The target was the L,D-TPase catalytic domain of the putative L,D-transpeptidase HI_1667 from Haemophilus influenzae.

Target sequence: NGIFVNIPSYKLQYYRDGDLILESRVIVGTNSRRTPVMYSKLSNVVVNPPWNAPIRLINEDLLPKMKADPNYITEHNYSILDNQGNVVDPASIDWESIDNKFPYRVRQAAGDSALGNYKFNMPSSDAIYLHDTPNRGLFNRKNRALSSGCVRVEKSDQLASILLKEAGWTETRKNTVLAS

Starting nanobody (VHH) binder, numbered sequentially along the chain: EVQLVESGGGVVQPGRSLRLSCAASGFTSGYYIDHWVRQAPGKGLEWIGNIFTDEPPNYNPSLKSLVTISRDDSTNTLYLQMNSLRAEDTAIYYCARYDEEEEGGQVIVNLDPSWGKGTLVTVSS

In silico complex, binder last:
Amino acid sequence: NGIFVNIPSYKLQYYRDGDLILESRVIVGTNSRRTPVMYSKLSNVVVNPPWNAPIRLINEDLLPKMKADPNYITEHNYSILDNQGNVVDPASIDWESIDNKFPYRVRQAAGDSALGNYKFNMPSSDAIYLHDTPNRGLFNRKNRALSSGCVRVEKSDQLASILLKEAGWTETRKNTVLAS
Amino acid sequence: EVQLVESGGGVVQPGRSLRLSCAASGFTSGYYIDHWVRQAPGKGLEWIGNIFTDEPPNYNPSLKSLVTISRDDSTNTLYLQMNSLRAEDTAIYYCARYDEEEEGGQVIVNLDPSWGKGTLVTVSS
Repeated sequence: NGIFVNIPSYKLQYYRDGDLILESRVIVGTNSRRTPVMYSKLSNVVVNPPWNAPIRLINEDLLPKMKADPNYITEHNYSILDNQGNVVDPASIDWESIDNKFPYRVRQAAGDSALGNYKFNMPSSDAIYLHDTPNRGLFNRKNRALSSGCVRVEKSDQLASILLKEAGWTETRKNTVLAS
Repeated sequence: EVQLVESGGGVVQPGRSLRLSCAASGFTSGYYIDHWVRQAPGKGLEWIGNIFTDEPPNYNPSLKSLVTISRDDSTNTLYLQMNSLRAEDTAIYYCARYDEEEEGGQVIVNLDPSWGKGTLVTVSS
């Protein structure tokens, strides 16, 4: 069983025993644009994944916004975490003393995260992964190639159902985990 | 060092019953979906059924009146009870286990199951 991702056509194809089982549109990150076709097995599926913001994104994008607007953190469902993984109250932070290097981590909880409902991991050292996206409107845009870092799958729910059913899940169990 | 070992196979007369075992060792996650699968001579794999931690088993509809799957978590052993055996039930019987990890609201499902080596069941007079 394997996944083909065709970068020029923005398509993903899942094969089982040589048969095409699912075809989906994708949004590809800039790091993935240089690979015109890739094939891989999937090593695992994460249902209901949280999202941990990369340090560069925190320092360059999120930190200026958090300093400028005290509601930004709450409006985007961010939690601020210390090095021990404990939640830090944003009101306790001396924002004025922080220059361009945020000493904390930023996370979106499962269910509302930038990764959507599913993450599909591959046995690759390149940290390339397939995932859902909460913003479905991106699949209708010619700019699908502008997403960075990963491959976003339009039919991620169908792909997850296929893979989880192979492992023995029911749709009822999948829906229960997603609602938690 | 995870391992699944099937046992209980052998030669059995038509109409008799047989119980197969699958002993698991080395697994640490605590959440498993276990499957029984068989392969008759010259044929592909046929799914028999599965059992999930703390849930009733699910069966291949064509086999469900003939088989019962159970699991004993205290001994980490999976069972397949087969009744009214027929010559067409001659096959190598395998168990397979999918690991899961659960933390907070997420579930990580390993898509690469562990397999046993199989145990041969021969139904003949």

All structures and effects described here were predicted by a model, and none was checked by experiment.

## Trial 1: D112E

The CDR3 substitution D112E was predicted to be harmful, so the starting design remained the incumbent, the best so far. Binder D112 had only grazed target S43. Glutamate kept the charge and added one methylene, yet the variant could not be placed reliably on the target. The faint original contact did not explain that result.

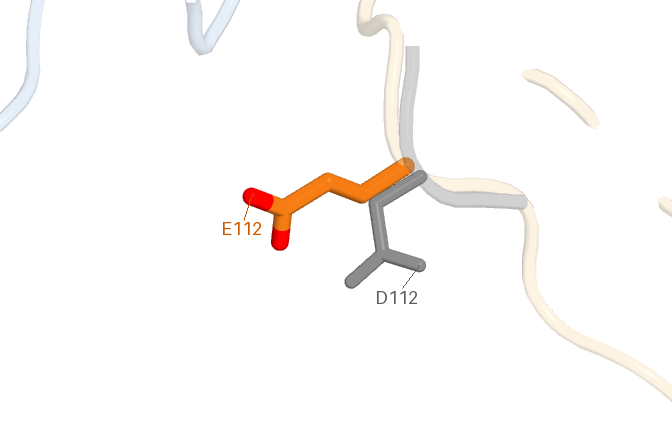
D112E, with the old binder laid onto the new pose and no target residue near enough to draw; close-ups show old side chains in gray, new ones in orange and target residues in blue. Each close-up shows one of several predicted models, with close polar atoms joined by dashes; the text counts only contacts that most of the models share.

## Trial 2: Y98I and E100W

Together, Y98I and E100W in CDR3 were predicted to be harmless, but they did not displace the incumbent. Binder Y98 had hydrogen-bonded to the backbone of target E166 and rested against target A167; isoleucine kept only the latter contact. Binder E100 had formed a hydrogen bond with target W169 and a salt bridge with target R173, whereas tryptophan simply lay against both.

Elsewhere, binder I33 reached target W169, and binder G105 lost its backbone hydrogen bond to target N48. The broad indole surface may have compensated for the missing polar interactions.

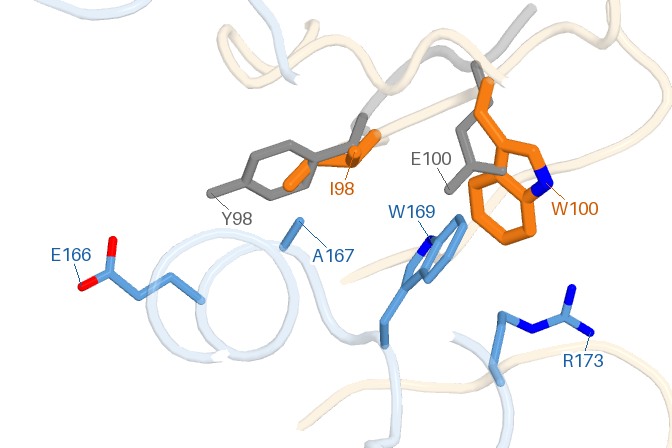
Y98I and E100W beside target E166, A167, W169 and R173.

## Trial 3: Y98W and I108V

The predicted effect of Y98W with I108V, both in CDR3, was negative, and the pair was dropped. In the incumbent, Y98 had engaged target E166 and A167, while I108 lay over target strand residues N44 and V46. The variant had no dependable binding geometry. Tryptophan added bulk and removed a hydroxyl, and valine offered less nonpolar surface, but this trial alone could not separate the two.

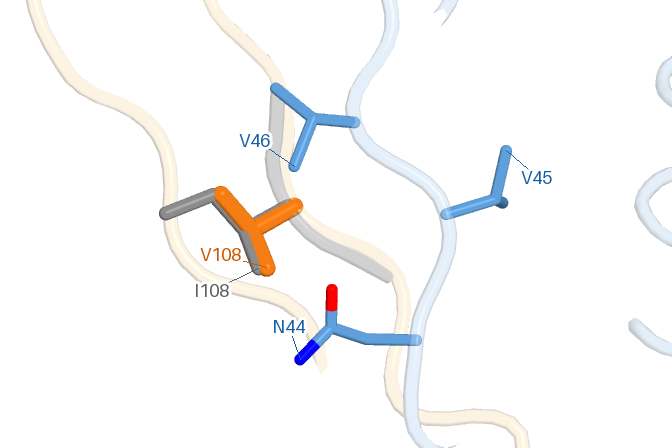
I108V beside target N44, V45 and V46.

## Trial 4: Q106E and I108V

Combining Q106E with I108V in CDR3 made no appreciable predicted difference, and the incumbent stayed. Binder E106 retained glutamine's contacts with target V46 and P50 and also reached target N48. Binder V108 still covered target N44 and V46. Since the smaller branched side chain was tolerated here, Y98W became the likelier cause of the previous loss.

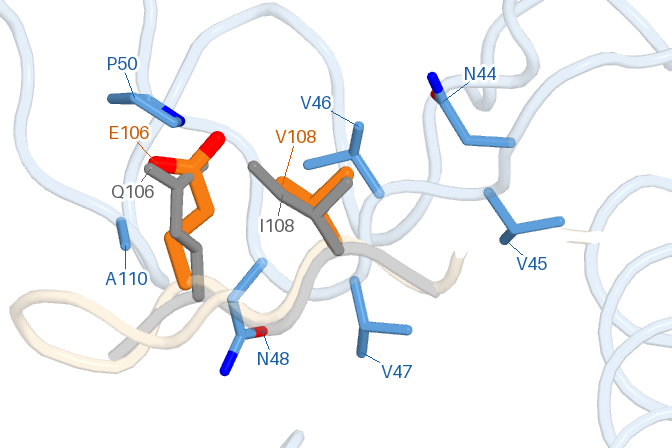
Q106E and I108V along target N44 to N48, with target P50 and A110.

## Trial 5: I33V

I33V in CDR1 was slightly inferior by the score and was not kept. Binder I33 had sat against target A167 and G168, where a helix gave way to a loop. Valine, one carbon smaller, only brushed those residues and target R173, and binder H35 lost its hydrogen bond to the backbone of target A167. That neighboring loss may have mattered more than the reduced packing itself.

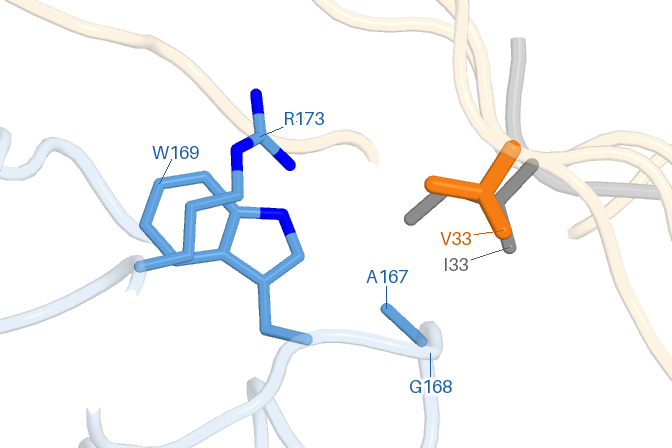
I33V near target A167, G168, W169 and R173.

## Trial 6: Q106E and D112F

The CDR3 pair Q106E and D112F came out about level with the incumbent, which was retained. Binder residue 106 still touched target V46 and P50, and phenylalanine made fuller contact with target S43 than aspartate had. Binder F52 also gained contacts with target G168 and W169, and binder E55 formed a salt bridge with target R173. These additions brought no predicted benefit, for reasons the contacts left unclear.

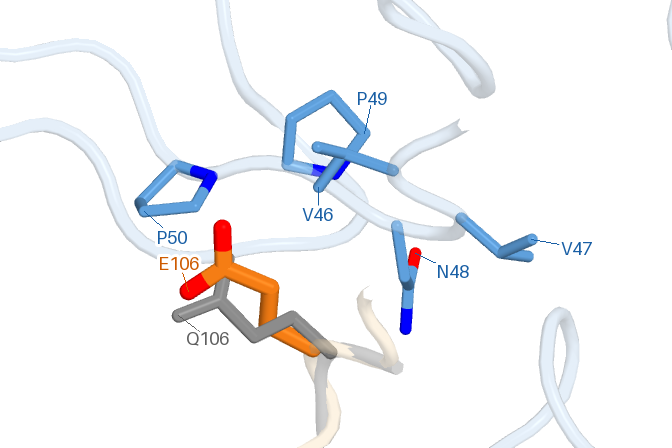
Q106E alongside target V46 through P50.

## Trial 7: E100D and G105E

E100D with G105E, both in CDR3, had a strongly negative predicted effect and was discarded. Binder E100 had engaged target W169 and R173, and the backbone of binder G105 had hydrogen-bonded to target N48. No reliable pose emerged for the variant. Aspartate may have been too short to reach both partners, or a long, charged side chain may have fitted poorly at 105; neither was tried alone.

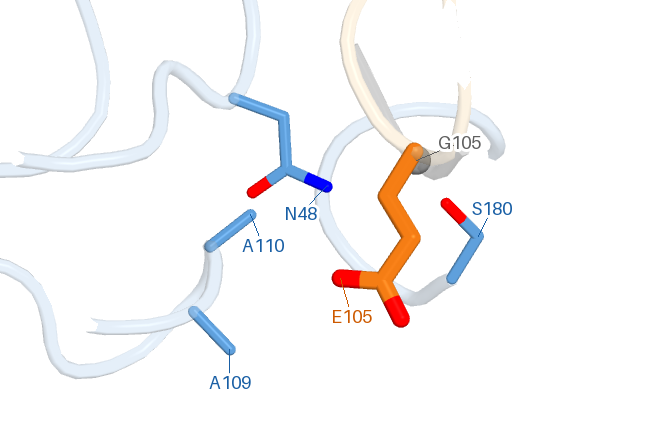
G105E near target N48, A109, A110 and S180.

## Trial 8: Q106E and D112Y

Pairing Q106E with D112Y was predicted to be neutral, leaving the incumbent in place. Binder E106 again kept its contacts with target V46 and P50. Unlike aspartate, binder Y112 spread across target K41, L42 and S43 and hydrogen-bonded to the L42 backbone.

However, binder Y98 lost its hydrogen bond to target E166, and the salt bridge to target R173 passed from binder E100 to binder E55. Gains in one area plausibly canceled losses in another.

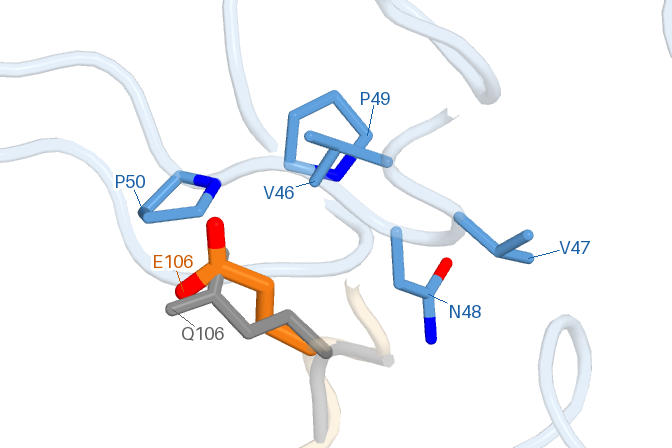
Q106E beside target V46, V47, N48, P49 and P50.

## Trial 9: D112G

D112G was predicted to be harmless, though it was not adopted. Glycine gave up the faint contact with target S43, while binder I33 gained a contact with target W169 and binder L111 lost one with target V45. The side chain at 112 therefore seemed dispensable, which left the earlier penalty for glutamate unexplained.

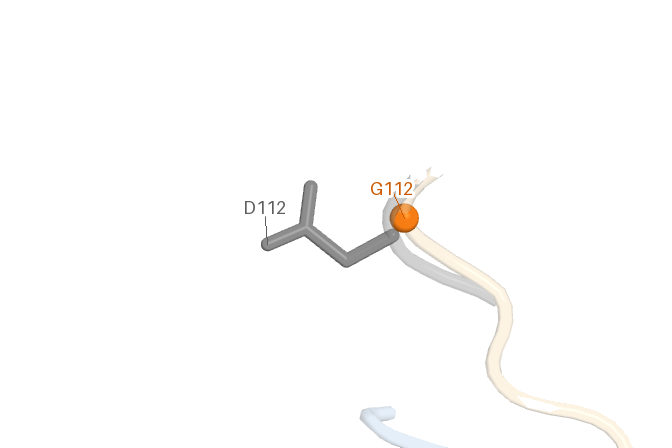
D112G, with no target residue close enough to be drawn.

## Trial 10: I33T

By the score, I33T in CDR1 was roughly equal to the incumbent, which stayed. Threonine kept the contact with target G168 but not with target A167, and the hydrogen bond from binder H35 survived. Threonine and valine are similar in size, so shortening alone was an unlikely explanation for the small cost of I33V.

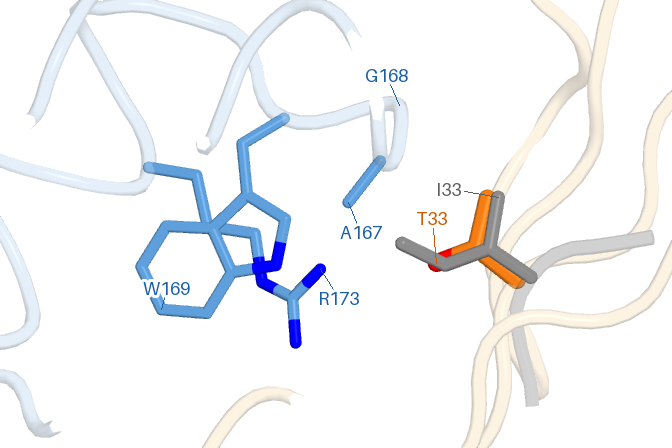
I33T near target A167, G168, W169 and R173.

## Trial 11: F52H

F52H in CDR2 was predicted to be helpful, and the variant became the incumbent. Phenylalanine had leaned against target R173, a helix residue. Histidine preserved that contact and added a hydrogen bond, and binder E55 gained a salt bridge to the same arginine. A neutral imidazole offers both a flat ring and an acceptor nitrogen, which may have suited the guanidinium group in this design.

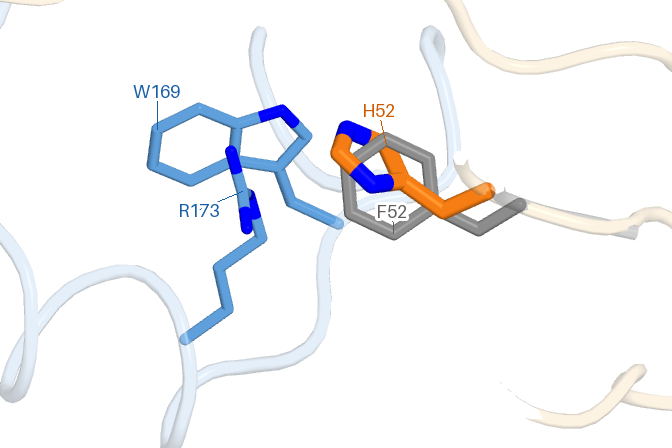
F52H beside target W169 and R173.

## Trial 12: H35Y and N50M

H35Y in CDR1 with N50M in CDR2 was far inferior by the score, and neither was carried forward. Binder H35 had hydrogen-bonded to the backbone of target A167, and binder N50 had lightly touched target G168. The variant could not be positioned with confidence. Both replacements were larger and may have crowded this close approach to the target backbone, although their separate effects were unknown.

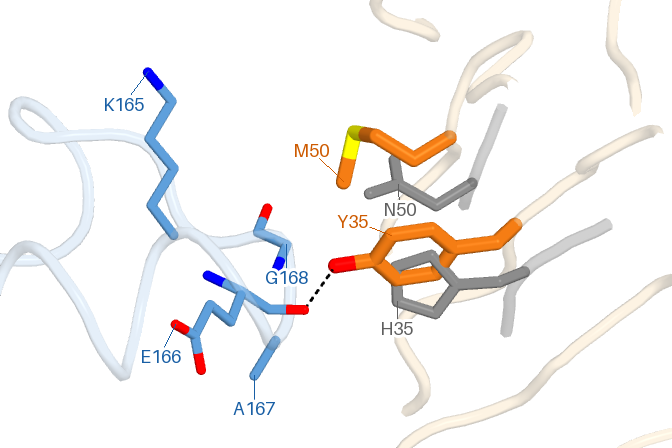
H35Y and N50M near target K165, E166, A167 and G168.

## Trial 13: Y31G and H52F

Y31G in CDR1, together with the reversion H52F, had a slightly positive predicted effect and produced a new incumbent. Neither tyrosine nor glycine at binder position 31 made a lasting target contact. Restored F52 still lay against target R173, but histidine's hydrogen bond and the salt bridge from binder E55 disappeared.

The contacts thus did not explain the gain. This design differed from the start only by Y31G, which pointed to an indirect benefit of glycine, perhaps through the conformations available to CDR1.

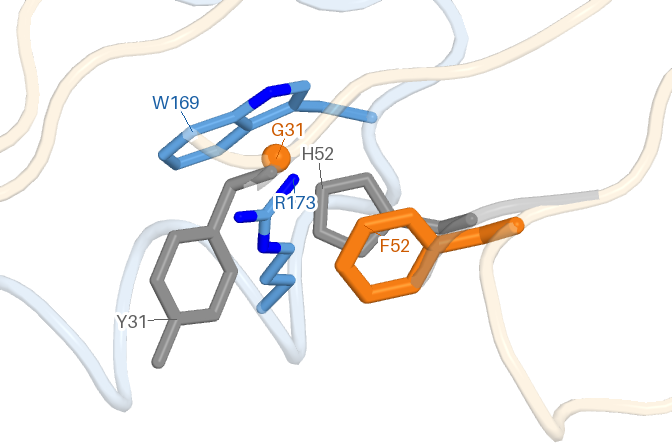
H52F and Y31G, with target W169 and R173.

## Trial 14: G105S

G105S in CDR3 was slightly superior by the score and joined Y31G in the incumbent. Serine retained glycine's backbone hydrogen bond to target N48 and added a contact with target S180. A small side chain apparently had room to reach more of the target without disturbing the existing backbone interaction.

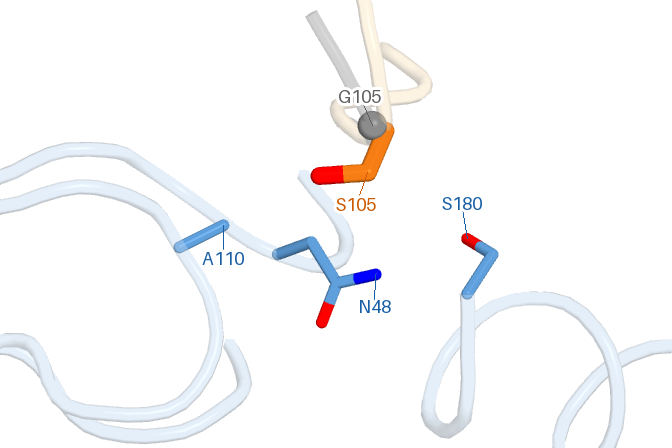
G105S near target N48, A110 and S180.

## Trial 15: F52H

Tried again, now alongside G31 and S105, F52H was predicted to be neutral, so the incumbent kept phenylalanine. Histidine touched target W169 as well as R173, and the salt bridge from binder E55 returned, but the hydrogen bond seen in trial 11 did not. Binder Y98 also lost packing against target E166, as did binder Q106 against target P50. The value of histidine seemed to depend on the rest of the binder.

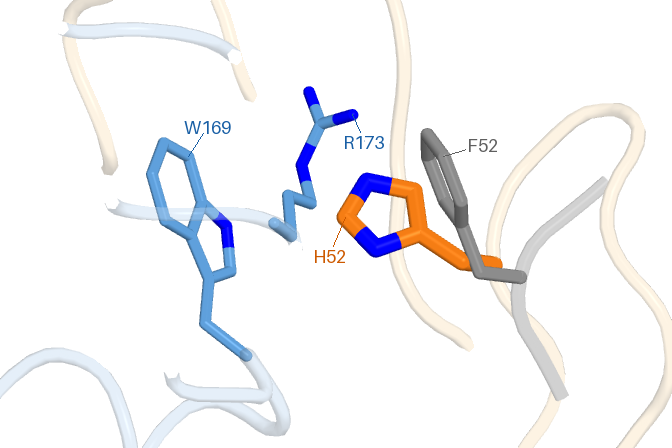
F52H next to target W169 and R173.

## Trial 16: Q106L

The predicted effect of Q106L in CDR3 was negative, and the incumbent stood. Leucine touched target V46 and P50 just as glutamine had, and binder N50 gained a hydrogen bond to the backbone of target G168. However, binder I33, E100 and V107 lost packing against target G168, W169 and V177, respectively. Because glutamate had been tolerated at 106 in paired substitutions, the branched, nonpolar leucine may have shifted the loop in a way the polar side chains did not.

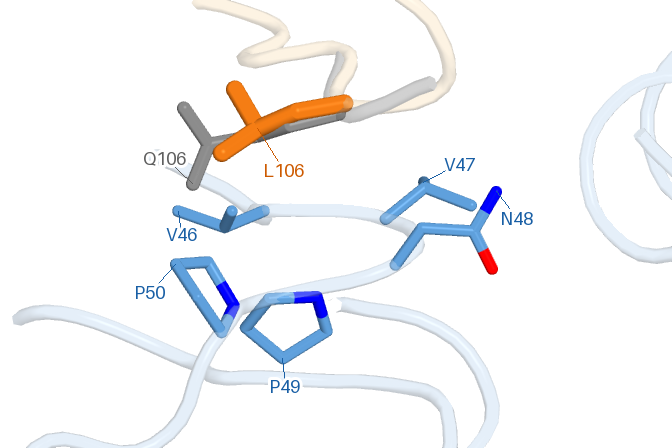
Q106L alongside target V46 through P50.

## The final design and the target's preferences

The best design overall came from trial 14 and carried Y31G and G105S. It was far superior to the start by the score, and its interface was predicted with moderate confidence.

Final sequence: EVQLVESGGGVVQPGRSLRLSCAASGFTSGGYIDHWVRQAPGKGLEWIGNIFTDEPPNYNPSLKSLVTISRDDSTNTLYLQMNSLRAEDTAIYYCARYDEEEEGSQVIVNLDPSWGKGTLVTVSS

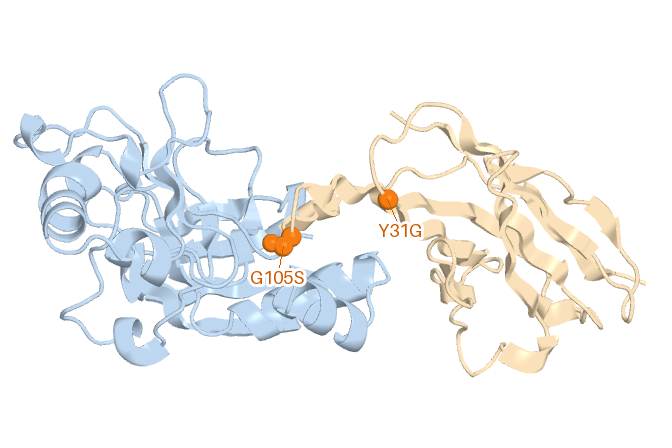
The whole final complex, with the target in pale blue, the binder in pale orange and side chains that differ from the start as orange spheres.

The predictions favored a CDR3 running along the target's strand, with binder V107, V109 and L111 making backbone hydrogen bonds to target V47, V45 and S43, respectively. Their aliphatic side chains covered a nonpolar surface including target L42, L163, L164, W169 and V177. These positions were never varied, so their importance was inferred from the modeled structure. Nearby, the predictions favored a small serine at binder 105 and accepted glutamine or glutamate at 106 and isoleucine or valine at 108.

At the second patch, binder H35 and Y98 hydrogen-bonded to the backbone of target A167 and E166, and binder I33 rested on target G168. Target R173 was met by a ring at binder 52, either phenylalanine or histidine, and by the acidic binder residues E100 and E102, although the less polar Y98I and E100W pair was tolerated. Away from the contacts, glycine was favored over tyrosine at binder 31, while extra aromatic contact at the peripheral 112 brought no net gain.

The predictions disfavored Q106L, D112E and, mildly, I33V, as well as Y98W in the one pairing tried. They argued most strongly against enlarging binder residues 35 and 50 together, and against shortening E100 while placing glutamate at 105.